The target is an MTH1187 family thiamine-binding protein from Flaviflexus.

Target sequence (residues written without a prefix): MLLAFSVAPTTTDSPDGSVSQAVADAIAIVRASGLPYETTSMFTTIEGEWDEVMAVVKEATEAVSAVSPRVSLVMKADIRPGYTGQLTEKVERVNKLLS

Starting antibody Fv (heavy chain H: and light chain L:, each numbered sequentially): VH: EVQLVESGGGLIQPGGSLRLSCAASGFTSIVLIESWVRQAPGKGLEWVSVIRFSGLTYYADSVKGRFTISRDNSKNTLYLQMSSLRAEDTAVYYCARLPEPDGFYWGQGTMVTVSS VL: DIQMTQSPFTLSASVGDRVTITCRASQSVSYSLNWYQQKPGKAPKLLIYAADILDSGVPSRFSGSESGTDFTLTISSLQPEDFATYYCQQLSWKSLTFGQGTKVEIK

Co-folded model of the target and the binder:
């Protein structure tokens, strides 16, 4: 599946910039997942199996909730059973499907 | 200054049990992954187990069902409980911690020898 | 899981030589590949993370690069302290995968 998500604290900024650090920690969790990912200005998209992807999102959310009592999580999933490699410019995925 | 110190290694007979500890200090960042990695004498590096930030644990096939990774966040300590030890488990065992930034910090290692 | 194939297994070189070590991933891994240096009786030391970023305090003669599934560690001018074994390492959700290692020896 492909999952685009954004996680943010919803409280007032902390005096020491811990809001920015919490967002950086969430991105670090995605990078440490070993799953294919892409980060844009508004969303991070990850590709993997349902349980893997949702575990990454949960960890990223927990990192933000450690410094914020309220967290905003937005997700959009493209769920296509039997499809992989959708994030890597589709060439490898298309080749596997056509071969 | 960040520091990881392994302890609990030694000589053990086949079928025996041993618990390794890794005390961490000086880390101020989130800890994304903690891991045990081993190196048999004259051999390369082999991962043993990982525990993720969430507490999810994973094991190499060679140790599944025999080894258990755990941690005590109040003591900032990582553990490896080893049981049903075999001669092929003989190695230097390193703990490794992935903080932010994206690179592992390593301890000095502790030697485990499994021999009659 | 991802397999890492490291080459060469052994490399003989002289001080001042340019040394190149290659690691090939069985799949695209890009941003999660690290390089380590290990000296006899010592723990591995991080040199490069995210394929091409030098760790703090690592000499600038070390560099990393990426092309597709091929990753390269380069030492531009080999120094006496650089004779060691080098490992590539990839991180997955479940595991760490290491290359077999490259021992850099005095010619």
């Amino acid at each position: 599946m492909l999952l685009a998500f954004s996680v943010a604290p919803t409280t007032t900024d902390s005096p020491d910039g811990s809001v920015s650090q919490a967002v950086a920690d969430a991105i670090a969790i995605v990078r440490a997942s070993g799953l294919p990912y892409e980060t844009t200005s508004m969303f991070t998209t990850i590709e993997g199996e349902w349980d893997e992807v949702m575990a990454v999102v949960k960890e990223a959310t927990e990192a933000v909730s450690a410094v914020s009592p309220r967290v905003s999580l937005v997700m959009k999933a493209d769920i296509r059973p039997g499809y992989t490699g959708q994030l890597t410019e589709k060439v490898e995925r298309v080749n596997k499907l056509l071969s | 200054e960040v520091q990881l110190v392994e302890s609990g290694g030694g000589l053990i007979q086949p079928g025996g049990s041993l618990r390794l500890s890794c005390a961490a200090s000086g880390f101020t960042s989130i800890v994304l992954i903690e891991s045990w990695v081993r190196q048999a004498p004259g051999k390369g590096l082999e991962w043993v187990s990982v525990i993720r930030f969430s507490g999810l644990t994973y094991y190499a096939d060679s140790v599944k069902g025999r080894f258990t990774i755990s941690r005590d966040n109040s003591k900032n300590t990582l553990y490896l409980q080893m049981s049903s030890l075999r001669a092929e488990d003989t190695a230097v065992y390193y703990c490794a911690r992935l903080p932010e930034p994206d690179g592992f910090y390593w301890g000095q290692g502790t030697m485990v020898t499994v021999s009659s | 899981d991802i397999q890492m194939t490291q080459s060469p297994f052994t490399l003989s070189a002289s001080v001042g030589d340019r040394v190149t070590i290659t690691c090939r991933a069985s799949q695209s891994v890009s941003y999660s590949l690290n390089w380590y240096q290990q000296k006899p009786g010592k723990a591995p030391k991080l040199l490069i993370y995210a394929a091409d970023i030098l760790d703090s305090g690592v000499p600038s003669r070390f560099s990393g690069s990426e092309s597709g599934t091929d990753f390269t560690l380069t030492i531009s001018s080999l120094q006496p302290e650089d004779f060691a074994t080098y490992y590539c390492q990839q991180l997955s959700w479940k595991s760490l995968t290491f290359g077999q290692g490259t021992k850099v020896e005095i010619k």

All structures and outcomes here are computed predictions, and none comes from an assay.

## Trial 1

Q: What do H:E100V in CDR-H3 and L:W93T in CDR-L3 do to the starting design?

A: The modelled interface holds level, though the binder sits differently. L:W93 lay against S33, A55, V56 and E59, with a backbone hydrogen bond to S33, whereas the smaller threonine only grazes P36. H:E100 skimmed A28, while valine meets I29 and E59, perhaps compensating. The starting design remains the template, the best so far.

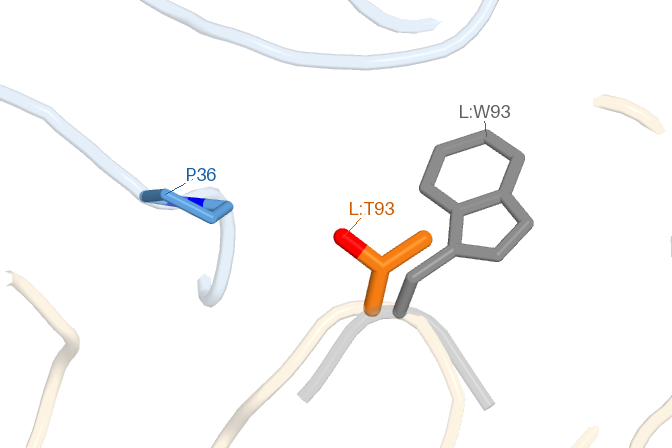
L:W93T near P36, with the old binder laid onto the new pose (old side chain gray, new orange, target blue). Here and below, any dashes link polar atoms that lie close in one sampled model; the description keeps to bonds found in a majority of the models.

## Trial 2

Q: How do H:D102Q and L:L91I, in the two CDR3 loops, fare?

A: The modelled interface is essentially unchanged, and the template stays. Position H:102 loses a faint contact with R31. L:L91 rested on A32, while isoleucine only brushes A32 and G34. These contacts seem to contribute little.

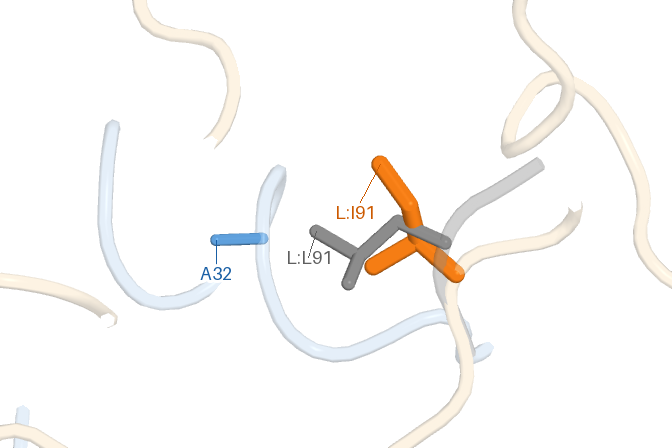
L:L91I beside A32.

## Trial 3

Q: What follows from H:S54F in CDR-H2, with H:E100V, H:D102H and L:S92T?

A: The modelled interface deteriorates, so none is kept. The variant has no dependable pose from which to read new contacts. H:S54 hydrogen-bonded to E59, and a bulky ring may fit poorly there, but the other three positions, all light contacts, could also matter.

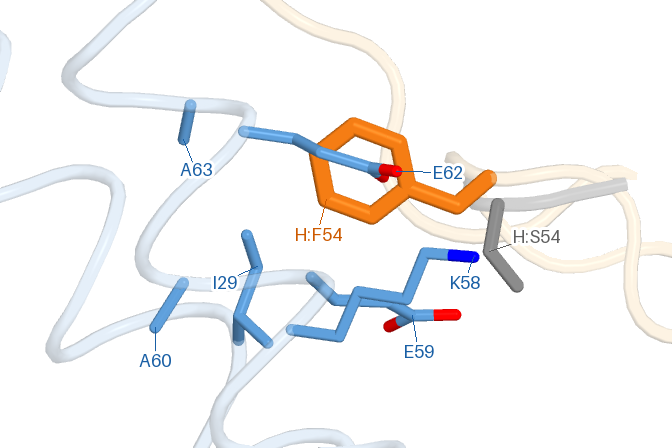
H:S54F near K58, E59 and E62, laid onto the template's pose.

## Trial 4

Q: What happens with H:D102L and L:S92A?

A: Both are dropped, as the modelled interface deteriorates and the binder's placement becomes uncertain. Two polar side chains turn nonpolar, but H:D102 only skimmed R31, and L:S92 only S33 and G34. Such faint contacts do not explain the loss.

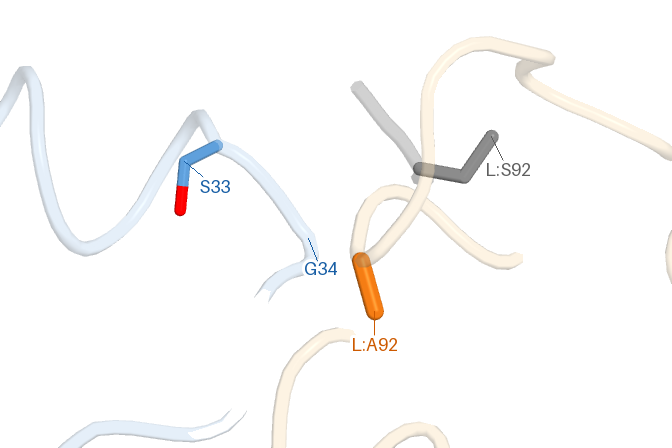
L:S92A near S33 and G34, laid onto the template's pose.

## Trial 5

Q: What is the effect of H:I30L in CDR-H1 and H:F53Y in CDR-H2?

A: The modelled interface improves, making this the template. Leucine lies against D25, as isoleucine did. Tyrosine keeps the ring's contacts with I29, E59, E62 and A63, and its backbone gains a hydrogen bond to E59. A ring with a polar tip plausibly suits this partly hydrophobic, partly acidic patch, though neither replacement is tested alone.

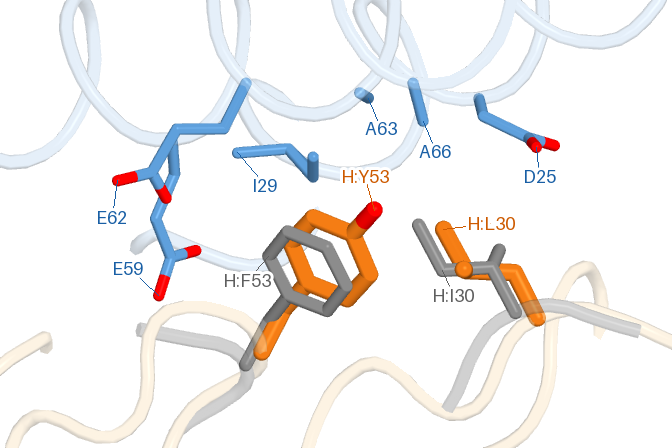
H:F53Y and H:I30L among D25, I29, E59, E62 and A63.

## Trial 6

Q: How does the template respond to H:L30H, H:S54N, L:S30M in CDR-L1 and L:W93K?

A: The modelled interface deteriorates sharply, and the template stands. No reliable pose emerges. The replacements affect contacts with D25, E59, P36 and the patch around V56, respectively. Losing the broad L:W93 ring is one possible cause among four.

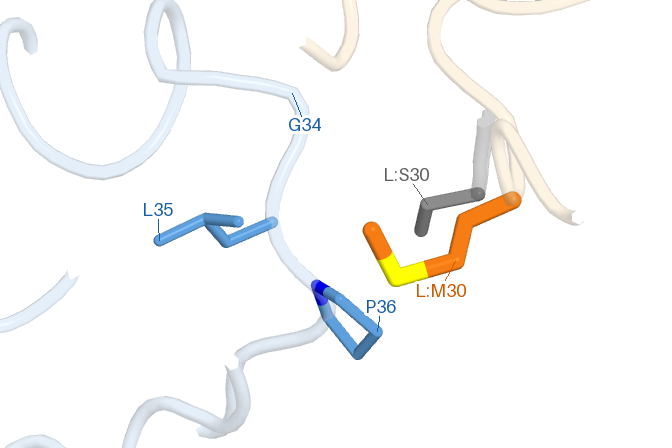
L:S30M near G34, L35 and P36, laid onto the template's pose.

## Trial 7

Q: What comes of H:Y53N with L:S32W in CDR-L1?

A: A large deterioration of the modelled interface rules out the pair, and the pose is unresolved. Asparagine is probably too small and polar to cover I29 and A63 as tyrosine did. Tryptophan also adds bulk where serine just reached G34.

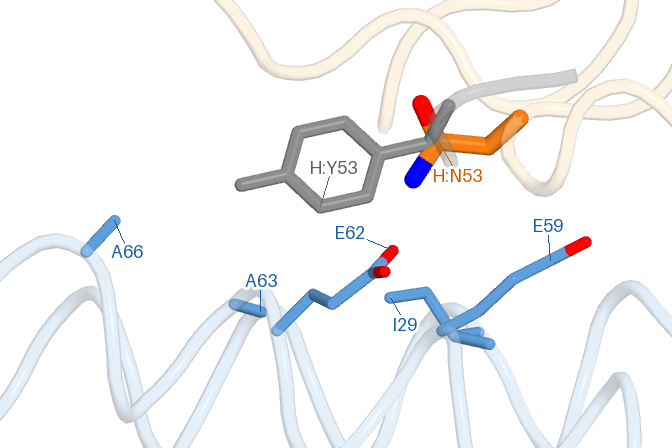
H:Y53N with I29, E59, E62 and A63.

## Trial 8

Q: Where do H:L30I, H:R52K, H:Y53V and L:S92D lead?

A: The modelled interface deteriorates steeply, so all are discarded. Without a trustworthy pose, only the old contacts offer clues. In CDR-H2, H:R52 hydrogen-bonded to the A32 backbone, and lysine keeps its charge but has less reach. Valine removes the neighboring ring, while L:S92D adds charge near S33 and G34.

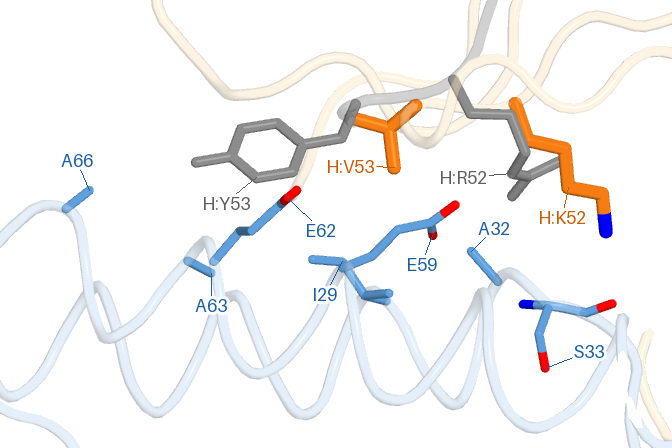
H:Y53V and H:R52K near I29, A32, E59 and A63.

## Trial 9

Q: What about H:R52W with H:L98F in CDR-H3?

A: Neither is retained, because the modelled interface deteriorates greatly and no pose is convincing. Both put rings near A32, which H:R52 hydrogen-bonded and H:L98 only grazed. Crowding, or losing arginine's hydrogen bond and charge, may be responsible.

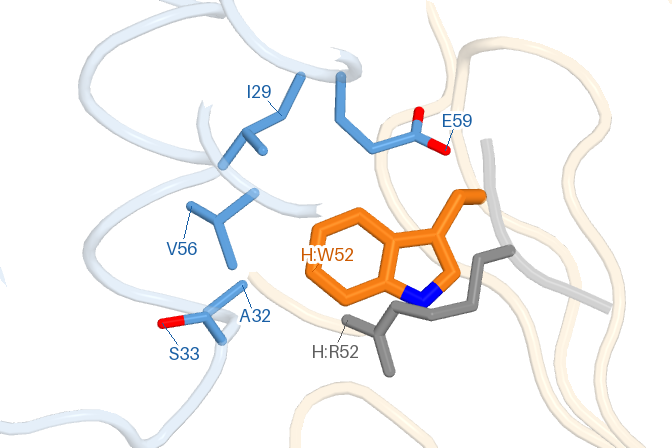
H:R52W near A32, S33 and E59.

## Trial 10

Q: What results from L:S32D and L:W93K?

A: The modelled interface suffers a major deterioration, and the template is kept. The binder cannot be placed with confidence. L:W93 covered S33, E52, A55, V56 and E59, and lysine, despite the nearby acids, may be a poor substitute for that flat surface. Aspartate near G34 could also contribute.

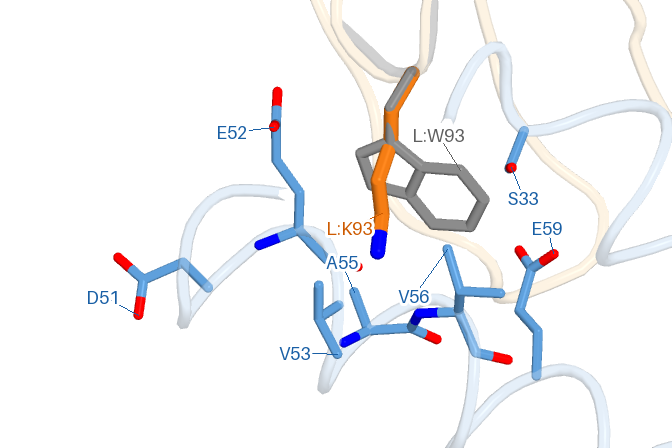
L:W93K near S33, E52, A55 and V56, laid onto the template's pose.

## Trial 11

Q: How do H:R52N, H:S54R, H:L98A and L:W93Y perform together?

A: They are set aside after a severe deterioration of the modelled interface, which leaves the pose unclear. Asparagine may fall short of the A32 backbone, and arginine is much larger than the serine beside E59. H:L98 had little contact to lose. Tyrosine keeps a ring at L:93, but its own effect cannot be separated.

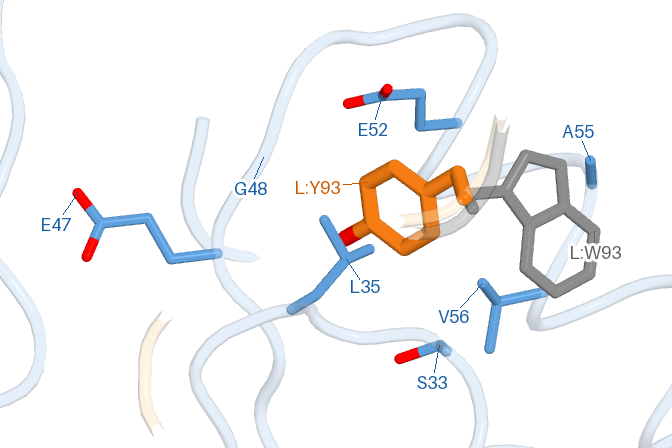
L:W93Y near S33, E52, A55 and V56, laid onto the template's pose.

## Trial 12

Q: What do H:S29G and H:L30I in CDR-H1 do alongside H:E100S and L:W93F?

A: The modelled interface improves, and all four enter the template. H:E100 touched A28 but held its negative charge near D25, whereas serine hydrogen-bonds to D25, probably relieving repulsion. The restored H:I30 reaches I29 as well as D25. Phenylalanine loses tryptophan's E59 contact but keeps S33, E52, A55, V56 and the backbone hydrogen bond. Position H:29 makes no lasting contact either way. The credit cannot be divided.

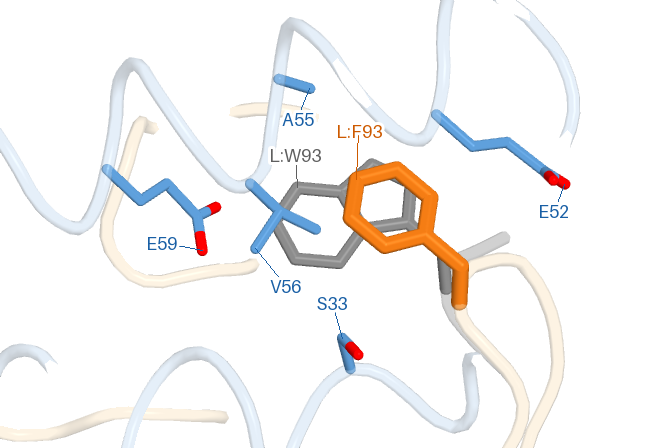
L:W93F with S33, E52, A55 and V56.

## Trial 13

Q: What changes with H:L32I in CDR-H1 and H:S54G?

A: With this pair the modelled interface improves, and both are carried forward. Isoleucine covers the same hydrophobic A28, I29 and A32 as leucine. Glycine gives up serine's hydrogen bonds to E59 and only skims E59 and E62, but H:R52 now lies against E59. Removing the side chain may let the loop settle differently, although isoleucine's shape could matter too.

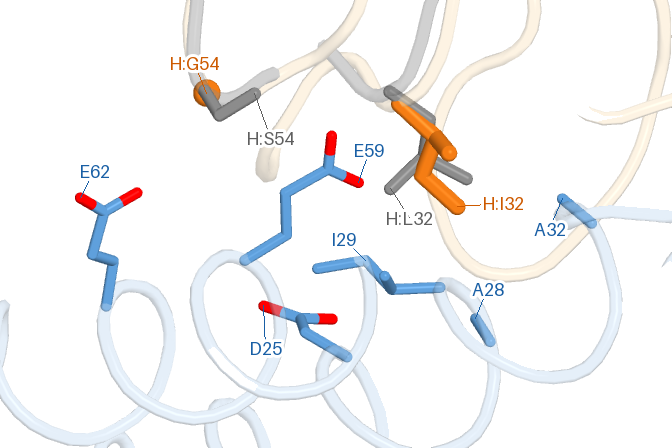
H:L32I and H:S54G with A28, I29, A32, E59 and E62.

## Trial 14

Q: What is the outcome of H:G54I, H:S100K, L:L91A and the framework replacement L:Y49I?

A: The modelled interface deteriorates, leaving the template in place. H:I54 adds contacts with K58, E59 and E62, and H:P101 gains A28. However, H:K100 trades serine's D25 hydrogen bond for glancing contact with Q21 and D25, and L:F93 loses its packing against S33. Position L:49 loses a faint R31 contact, while L:91 still brushes G34. The losses apparently outweigh the added contacts.

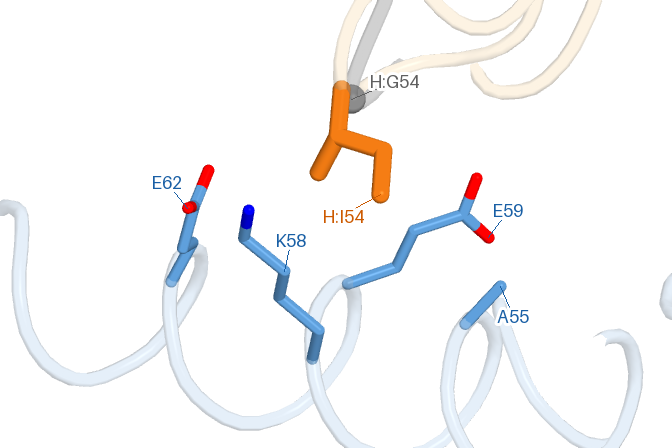
H:G54I among A55, K58, E59 and E62.

## Trial 15

Q: What happens with H:E34D in CDR-H1, plus L:Y31Q, L:I53T and L:K94S across the three light-chain CDRs?

A: The modelled interface deteriorates by a wide margin, and none is adopted. L:K94 lay against E52 and formed a salt bridge with it, both lost with serine, which is the likeliest cause. Faint contacts of L:Y31 with K90 and L:I53 with R31 also vanish. Position H:34 has no stable contact before or after.

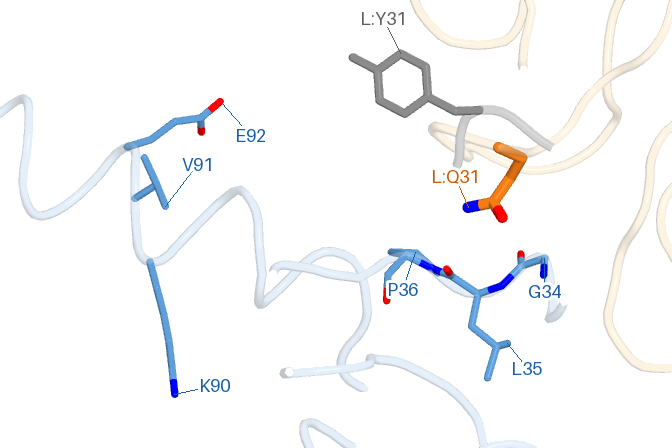
L:Y31Q near P36 and K90.

## The resulting design

The best design is the template from trial 13: VH: EVQLVESGGGLIQPGGSLRLSCAASGFTGIVIIESWVRQAPGKGLEWVSVIRYGGLTYYADSVKGRFTISRDNSKNTLYLQMSSLRAEDTAVYYCARLPSPDGFYWGQGTMVTVSS VL: DIQMTQSPFTLSASVGDRVTITCRASQSVSYSLNWYQQKPGKAPKLLIYAADILDSGVPSRFSGSESGTDFTLTISSLQPEDFATYYCQQLSFKSLTFGQGTKVEIK

It differs from the start by H:S29G, H:L32I, H:F53Y, H:S54G, H:E100S and L:W93F. Its modelled interface is much improved, though predicted with only moderate confidence.

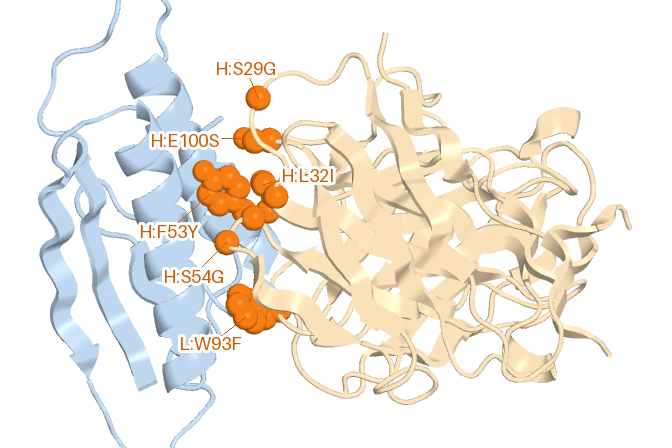
The final complex, with the target pale blue, the binder pale orange and side chains that differ from the start as orange spheres.

## What the target wants

The predictions favor hydrophobic cover for the target's helices: branched H:I30 over D25 and I29, and H:I32 over A28, I29 and A32. They also favor two aromatic rings, H:Y53 against I29, E62 and A63, and L:F93 against S33, E52, A55 and V56, with a backbone hydrogen bond to S33.

The surrounding acids take complementary partners. H:R52 forms a salt bridge with E59, L:K94 forms one with E52, and small, neutral H:S100 hydrogen-bonds to D25. L:S32 adds a hydrogen bond to the R31 backbone, while H:54 appears best kept small.

Because replacements always come in groups, the cautions are inferences. The predictions argue against negative charge beside D25, bulk at H:54, replacing H:R52, L:S32 or L:K94, removing the H:53 ring, and lysine at L:93.